# Reshaping a 70-residue minibinder against a Rhodococcus enzyme domain

The target is an AMP-binding enzyme C-terminal domain-containing protein from Rhodococcus; the chain used here may be one domain of it. Enzymes of this family typically activate carboxylic acids using ATP.

Target sequence: MVGRPEDALLYKGYTVDPQELEQLLLSRRGILDAVVVGRSVLGVGEMPVAFVVADAAESVTAEELIAFVAAAVPPYKKVREVVFVDELPLSPRGTVLRSALRDRLNEAHPEQSTEK

Starting binder sequence: SREAAIREMVRRVEAAYLEAVRVLRETGDRPRAARFLYRRYLDIRRDFNGPEVIRAGREQYEKYRARLAQ

Computed backbone of the complex, before any changes:
Amino acid sequence: MVGRPEDALLYKGYTVDPQELEQLLLSRRGILDAVVVGRSVLGVGEMPVAFVVADAAESVTAEELIAFVAAAVPPYKKVREVVFVDELPLSPRGTVLRSALRDRLNEAHPEQSTEK
Amino acid sequence: SREAAIREMVRRVEAAYLEAVRVLRETGDRPRAARFLYRRYLDIRRDFNGPEVIRAGREQYEKYRARLAQ
């Protein structure tokens, strides 16, 4: 399985596989870990956002990573935003909590994420 | 060589797993052991470069992470 179905993003009607973007980021010097999740944007779907753990000894910027991915994928697959973190949030079992990252992004649009 | 780097990264990830198992046994705290293994993996990752070496180390880490979670 090339990617988990529950992780797939729908961006402007296109399906984007976050695992493909994660593997690209992980291939780059200075990137220790990376996870791609979607920010919900009304009328657009899920904008790809990368959470990245970078080696502190390396000088890497969000703009460089966005350009790096953009050079390797079609425009609809681009990573649109990069957030640097010291470590990714883990479940009790040690898996990355993608849902926690998605929830944090979608808090910027509370009317979309607060319906009960 | 690339092959030697792969063997070394894999060896270091295995050593980190054994340390994490000791943490789990001594504390009974699975989340703490999982976080310990992750932090050790990030430290190991710093010392290696090259797509094949990184992929091999990541695969080993993920295997041991899953095993630790059982």

The site is a mixed surface. Target strand residues L32 and D33 sit beside loop residues R29, I31, D55, E87, L90, P92, R93 and G94, so greasy patches lie next to acidic and basic ones. The binder covers it mainly with its second and third helices. Binder arginines R35 and R39 pair with target E87, R46 with D55, and R58 with D33, while Y38 and L42 fill in between.

Structures and outcomes here are all computed; no experiment stands behind them. Each variant below is compared with the best design so far, which at first is the starting design.

Variant 1. The substitutions are Y to F at position 38 and R to K at position 65. On helix 2, Y38 hydrogen-bonds to target D33 and packs against D33, E87 and L90. On helix 3, R65 lies against G94 and T95. Together, Y to F and R to K probably impair binding, and by a large margin in the prediction. The model finds no reliable placement for either new side chain. Phenylalanine keeps the ring but lacks the hydroxyl, so a lost polar contact with D33 may contribute. The starting design stays the best so far.

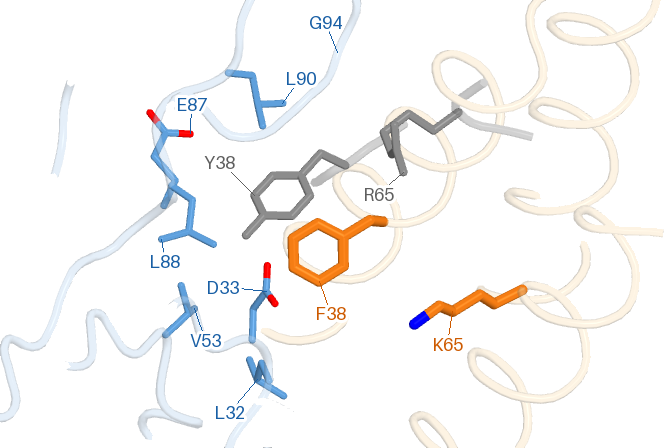
Y to F at position 38 and R to K at position 65, with the old side chains in gray, the new ones in orange and target residues including D33, E87, L90 and G94 in blue. Each close-up shows one of several predicted models, with close polar atoms joined by dashes; only those that persist from model to model count as bonds in the text.

Variant 2. Three substitutions come together: L to M at position 42, R to L at position 46 and A to Y at position 69. L42 packs on target L32; R46 covers L32 and D55 and forms a salt bridge with D55; A69, late in helix 3, rests on R93. Put simply, this trio is predicted to make the binder stick to the target far less tightly. No trustworthy pose emerges, so new contacts cannot be read. Leucine at 46 has no charge to offer D55, a likely part of the problem. The best design so far is unchanged.

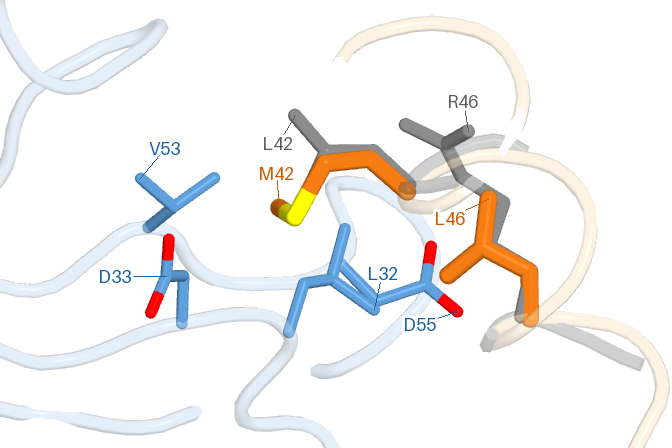
L to M at position 42 and R to L at position 46, laid onto the earlier design's pose near target L32, D33, V53 and D55.

Variant 3. Here L to M at position 42 stands alone. L42, in the middle of helix 2, packs on target L32. Next to the best design so far, the L to M variant is predicted to bind the target far worse. Yet M42 still packs on L32 and adds D33, so the contacts do not explain the size of the drop. Methionine is more flexible than leucine, which may make it a poorer filler here. L42 stays.

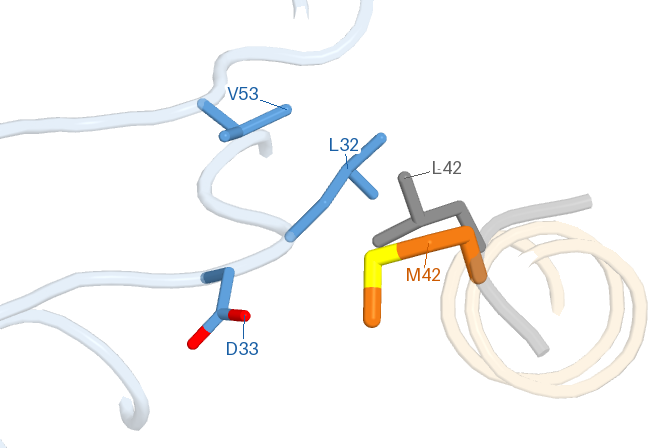
L to M at position 42, beside target L32, D33 and V53.

Variant 4. The substitutions are R to E at position 30, Y to L at position 38 and R to Y at position 65. R30, at the start of helix 2, only grazes target P92; Y38 contacts D33, E87 and L90, with a hydrogen bond to D33; R65 packs on G94 and T95. The triple variant's predicted grip on the target is much looser than before. Its pose is too uncertain to show what replaces those contacts. Leucine at 38 has neither ring nor hydroxyl, which may matter, but the three changes cannot be separated. None is kept.

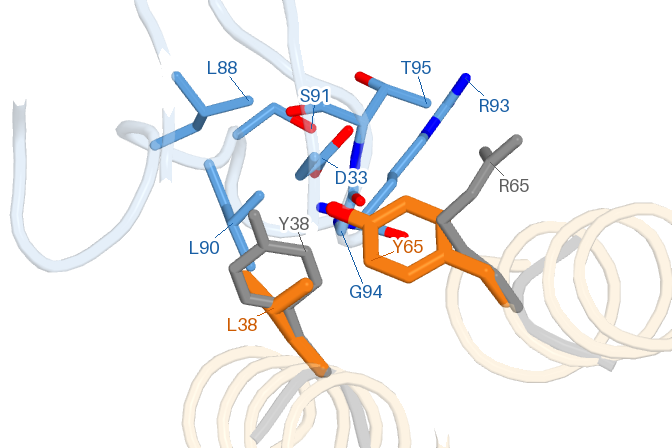
Y to L at position 38 and R to Y at position 65, laid onto the earlier design's pose near target D33, L90, G94 and T95.

Variant 5. R to V at position 30, Y to K at position 38 and R to W at position 46 are made together. R30 touches P92 lightly, Y38 holds D33 and packs on E87 and L90, and R46 bridges to D55 while covering L32. As for this combination, the binder ends up binding far worse in the prediction. The model cannot place the new side chains with confidence. Tryptophan is large but uncharged, so the salt bridge to D55 is probably missed. The starting design remains the best so far.

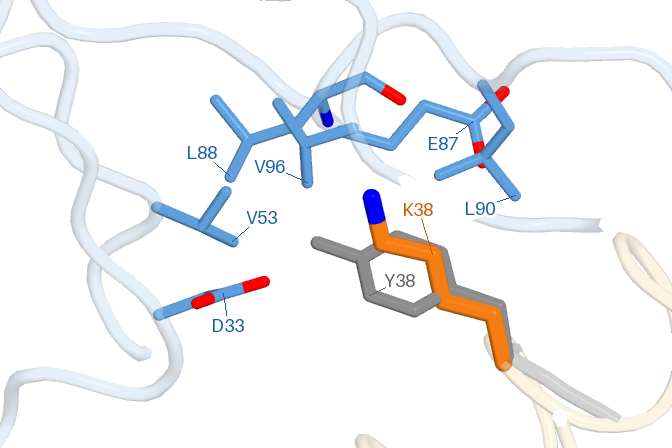
Y to K at position 38, laid onto the earlier design's pose near target D33, E87, L88 and L90.

Variant 6. The substitutions are R to Y at position 46 and N to E at position 49. R46 pairs with target D55 and packs on L32; N49, in the loop after helix 2, hydrogen-bonds to R29 and packs on it. R to Y with N to E probably impairs binding, again with a large predicted loss. No dependable contacts can be assigned. Glutamate could in principle pair with R29, but tyrosine cannot supply the positive charge facing D55, and that may outweigh it. Neither change is carried forward.

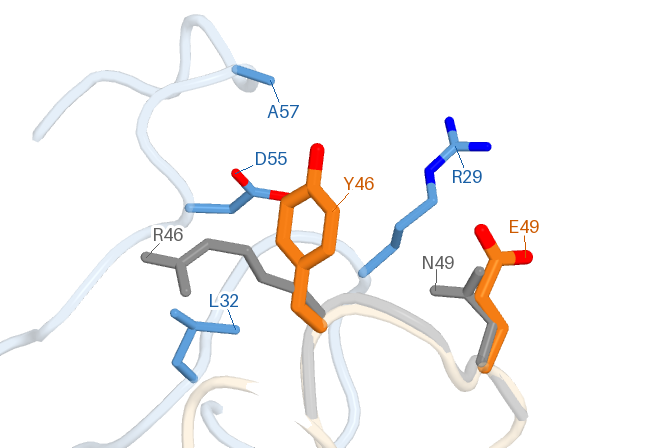
R to Y at position 46 and N to E at position 49, near target R29, L32 and D55.

Variant 7. A single substitution, R to N at position 35, falls on helix 2. R35 forms a salt bridge with target E87, which R39 also engages. Put simply, R to N is predicted to make this binder stick to the target more tightly. N35 makes only slight contact with L90. Since R39 can also serve E87, the second arginine may have been dispensable, though the contacts alone do not show why losing it helps. The variant with N35 becomes the best design so far.

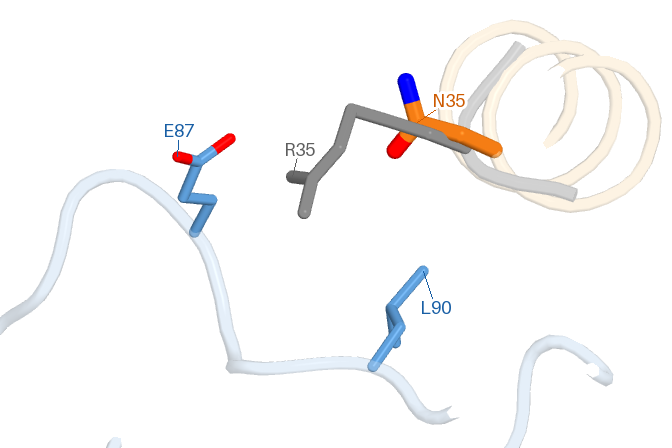
R to N at position 35, with target E87 and L90.

Variant 8. Built on that design, this one has R to A at position 30 and L to F at position 42. R30 brushes P92, and L42 packs on L32. Next to the best design so far, the variant is predicted to bind the target far worse. The pose is unreliable, so its contacts stay unknown. Phenylalanine is bulkier than leucine and may not fit against L32, although the change at 30 cannot be ruled out as a cause. The N35 design stands.

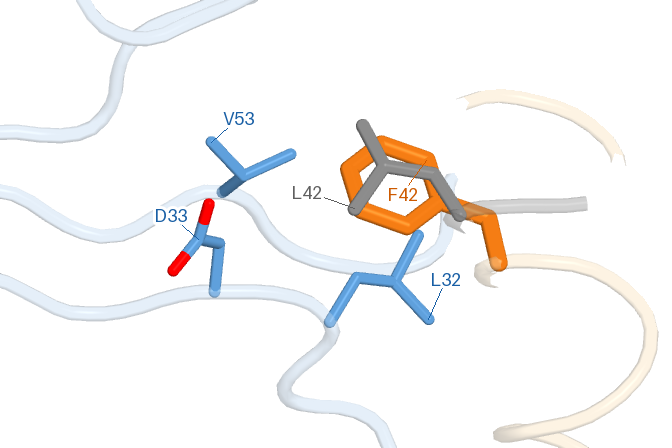
L to F at position 42, near target L32, D33 and V53.

Variant 9. R to T at position 30, A to T at position 34 and R to N at position 46 arrive together. R30 is in marginal contact with P92, A34 lies lightly along P92, R93 and G94, and R46 bridges to D55 and covers L32. The variant's predicted grip on the target is far looser than before. The model offers no firm placement for any of the three. Asparagine is shorter than arginine and uncharged, so the pairing with D55 is a plausible loss. Nothing is kept.

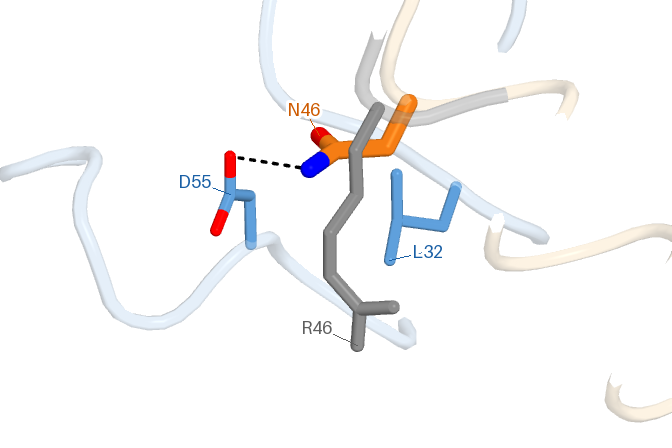
R to N at position 46, near target L32 and D55.

Variant 10. The substitutions are P to A at position 31, N to R at position 35 and R to A at position 65. P31 packs on target P92, N35 makes slight contact with L90, and R65 packs on G94 and T95. As for this trio, the binder ends up binding worse in the prediction, though the drop is less severe than in the other losing variants so far. A31 still packs on P92, and R35 touches only L90, without regaining its bridge to E87. A65 just reaches R93, so the smaller side chain may leave the G94 area poorly covered. The design with N35 and R65 is retained.

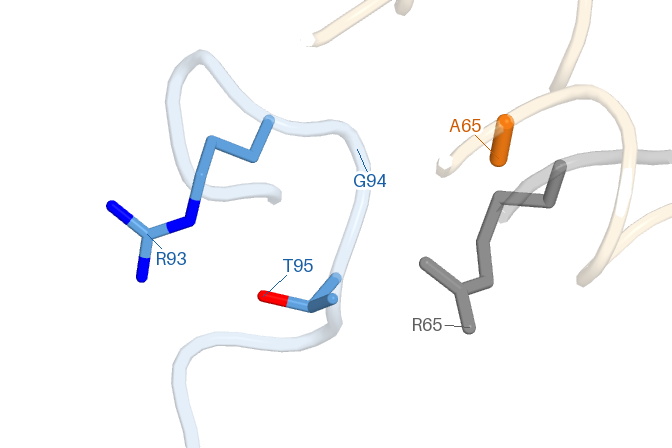
R to A at position 65, near target R93, G94 and T95.

Variant 11. Y to F at position 38, R to F at position 45 and R to L at position 58 are combined. Y38 hydrogen-bonds to D33 and packs on D33 and L90. The side chain of R45 hydrogen-bonds to the backbone of R28 and I31 and packs on L32, while R58 on helix 3 bridges to D33. This combination probably impairs binding, with a large predicted loss. The new contacts cannot be resolved. All three replacements are nonpolar, so lost polar and charged interactions are a reasonable suspect. The best design so far is untouched.

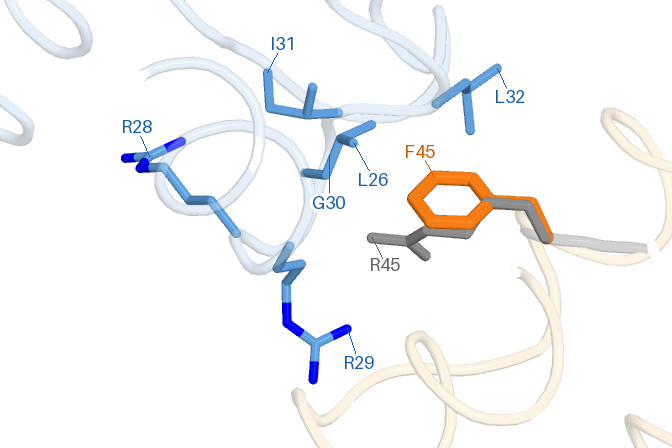
R to F at position 45, laid onto the earlier design's pose near target R28, I31 and L32.

Variant 12. Y to A at position 38 joins R to A at position 65. Y38 serves D33 and L90, and R65 covers G94 and T95. Put simply, the pair is predicted to make this binder stick to the target far less tightly. No settled pose is available. Alanine is much smaller than either original side chain, so both spots are probably underfilled. Y38 and R65 remain.

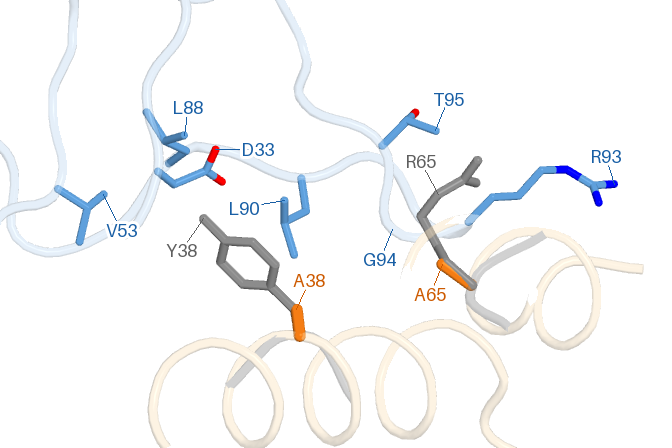
Y to A at position 38 and R to A at position 65, laid onto the earlier design's pose near target D33, L90, G94 and T95.

Variant 13. The substitutions are Y to F at position 38 and R to M at position 46. Y38 hydrogen-bonds to D33 and packs on L90; R46 bridges to D55 and packs on L32. Next to the best design so far, this variant is predicted to bind the target far worse. Its interface cannot be modelled with confidence. Methionine has length but no charge for D55, and phenylalanine has no hydroxyl for D33; either could contribute. Neither is adopted.

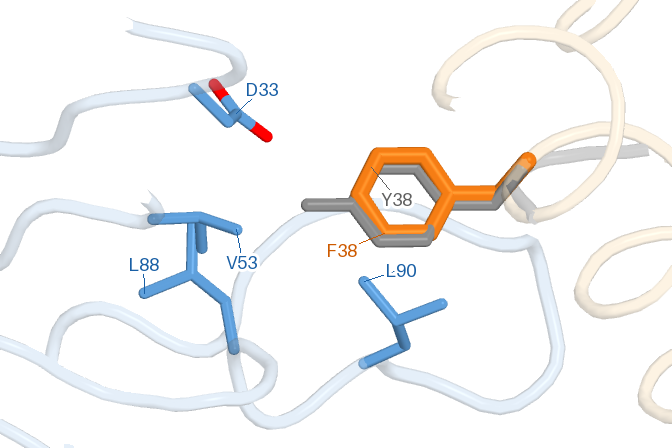
Y to F at position 38, laid onto the earlier design's pose near target D33, V53, L88 and L90.

Variant 14. Y to F at position 41, P to H at position 51 and R to H at position 58 are tried together. Y41 lightly meets L32, P51 at the start of helix 3 packs on S27, and R58 bridges to D33. The variant's predicted grip on the target is far looser than before. The new side chains have no well-defined positions. Histidine is shorter than arginine and often uncharged, so it may pair poorly with D33. The earlier residues stay.

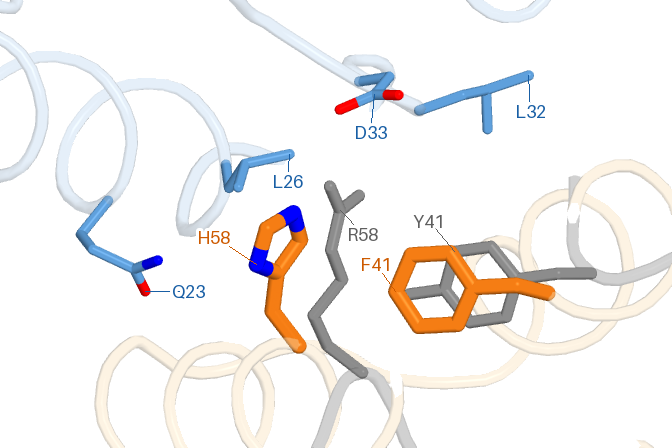
Y to F at position 41 and R to H at position 58, near target Q23, L26, L32 and D33.

Variant 15. Y to K at position 38 is now tested alone. Y38 hydrogen-bonds to target D33 and packs on D33 and L90. As for Y to K, the binder ends up binding far worse in the prediction. The model loses its confident pose from this one change. Lysine's positive charge might suit D33, but it has no aromatic ring to lay against L90, which may be the larger cost. Y38 is kept.

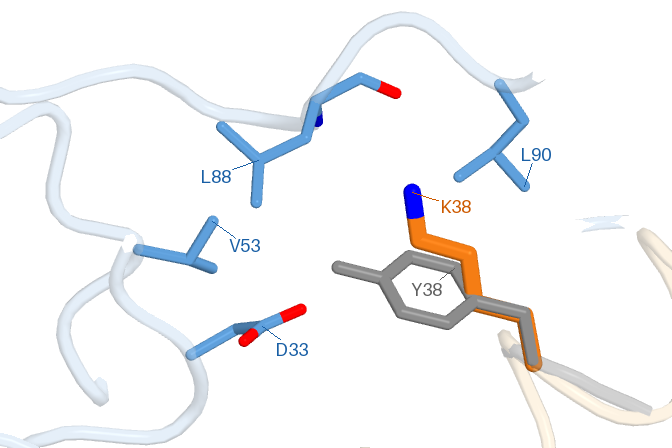
Y to K at position 38, laid onto the earlier design's pose near target D33, V53, L88 and L90.

Variant 16. The substitutions are Y to A at position 41, R to E at position 45 and R to N at position 46. Y41 is near L32, R45 hydrogen-bonds to the backbone of R28 and I31, and R46 bridges to D55. Together they probably impair binding, and the predicted loss is large. No contacts can be trusted in the result. Glutamate reverses the charge at 45 close to the target's basic R28 and R29, yet the lost arginine at 46 is an equally plausible culprit. The best design so far holds.

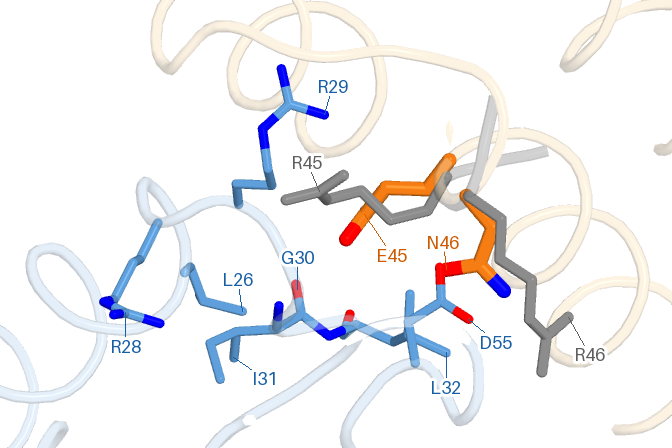
R to E at position 45 and R to N at position 46, laid onto the earlier design's pose near target R28, I31, L32 and D55.

Variant 17. R to F at position 55 is paired with R to M at position 65, both on helix 3. R55 has no lasting contact with the target, while R65 packs on G94 and T95. Put simply, the pair is predicted to make this binder stick to the target more tightly. F55 now packs on Q23, L26 and S27, and M65 keeps its contact with G94. New nonpolar contact from the aromatic ring may help, but the two changes are not separated. Both are carried forward.

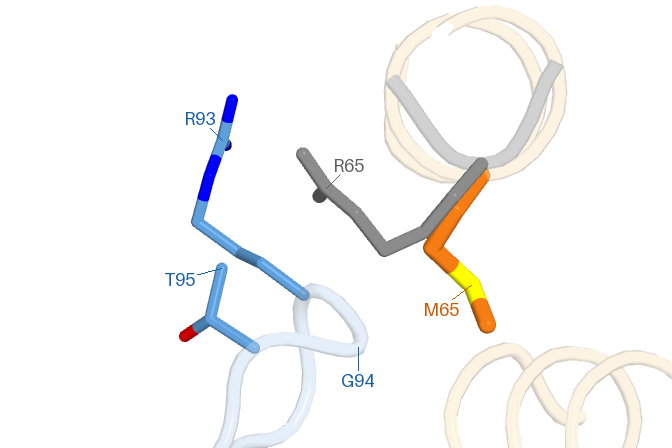
R to M at position 65, near target R93, G94 and T95.

Variant 18. A to L at position 34 is combined with F to R at position 55, which restores the original arginine there. A34 sits lightly against L90, P92 and G94; F55 packs on Q23, L26 and S27. Next to the best design so far, this variant is predicted to bind the target about equally well. L34 packs on G94, R55 again finds no steady partner, and P31 no longer packs on P92. The gain at 34 may offset the loss at 55, but the pairing cannot prove it. The design with A34 and F55 is kept.

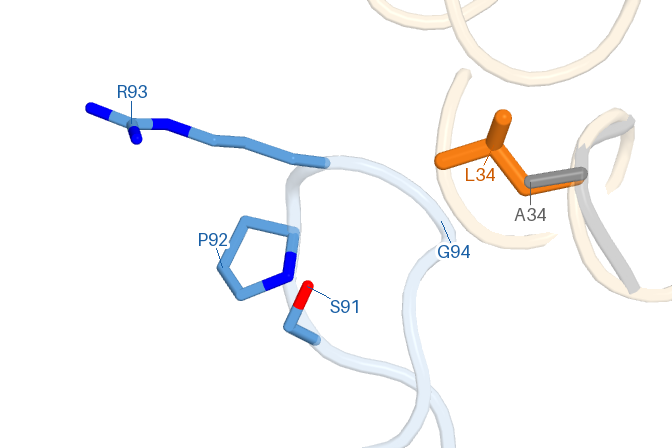
A to L at position 34, near target S91, P92, R93 and G94.

Variant 19. The substitutions are M to F at position 9, A to I at position 34 and N to Q at position 49. M9, on helix 1, has no steady target contact; A34 lightly meets L90, P92 and G94; N49 packs on R29. The variant's predicted grip on the target is tighter than before. F9 still does not touch the target, I34 keeps the same light contacts, and Q49 still packs on R29. Elsewhere, I54 gains packing on S27 while P31 loses P92. These modest shifts do not clearly explain the gain, and no single change can claim it. All three are adopted.

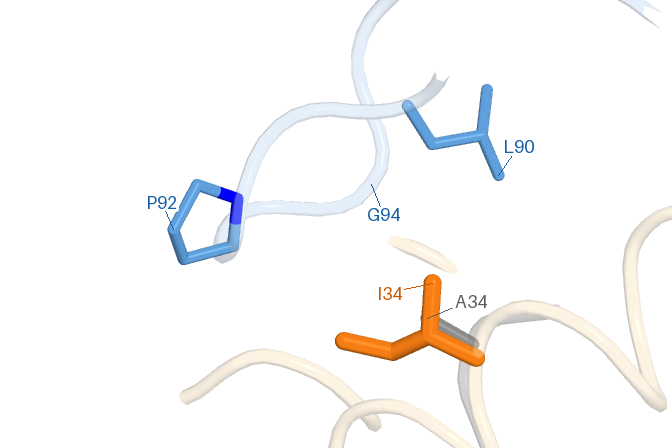
A to I at position 34, near target L90, P92 and G94.

This last variant is the overall best, and it is predicted to bind far better than the starting design. It differs from the start at positions 9, 34, 35, 49, 55 and 65.

Final binder sequence: SREAAIREFVRRVEAAYLEAVRVLRETGDRPRAINFLYRRYLDIRRDFQGPEVIFAGREQYEKYMARLAQ

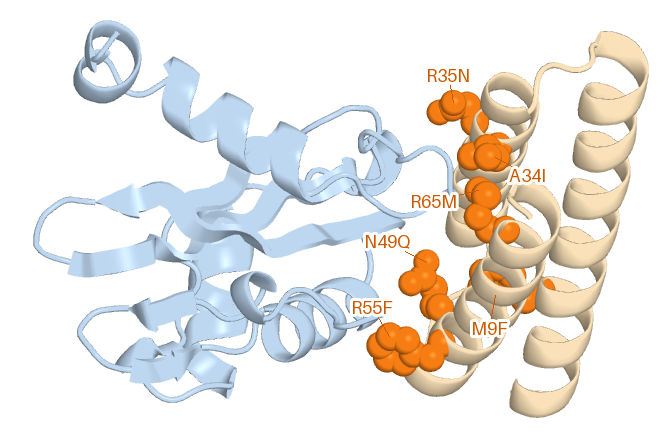
The whole final complex, with the target in pale blue, the binder in pale orange and the side chains that differ from the start as orange spheres.

What does this target want from a binder? The predictions favor a tyrosine at 38, where ring and hydroxyl serve L90 and D33 together. Lysine alone fails there, and phenylalanine, leucine and alanine all appear in much weaker variants, though always with other changes. Leucine at 42 suits L32: methionine alone is predicted to be far worse, and phenylalanine did no better in company.

The acidic patches appear to want arginines: R46 for D55, R58 for D33 and R39 for E87. Every variant that replaces R46 or R58 is predicted to fall sharply, but none tests either alone, and R39 was never changed. R45, which reaches the backbone of R28 and I31, also seems worth keeping, with the same doubt. More arginine is not always better, since asparagine at 35 is a predicted gain by itself.

At the edges there is more freedom. Position 65 accepts methionine in an improved variant, while alanine, lysine and tyrosine appear only in weaker ones. Phenylalanine at 55 adds contact with Q23, L26 and S27, but its value is uncertain because arginine returned there without a net loss when leucine came in at 34. Isoleucine at 34 and glutamine at 49 belong to the final gain without proven individual credit. The predictions therefore favor protecting the central tyrosine, leucine and arginines, avoiding uncharged replacements opposite D55 and D33, and exploring nonpolar side chains around the rim.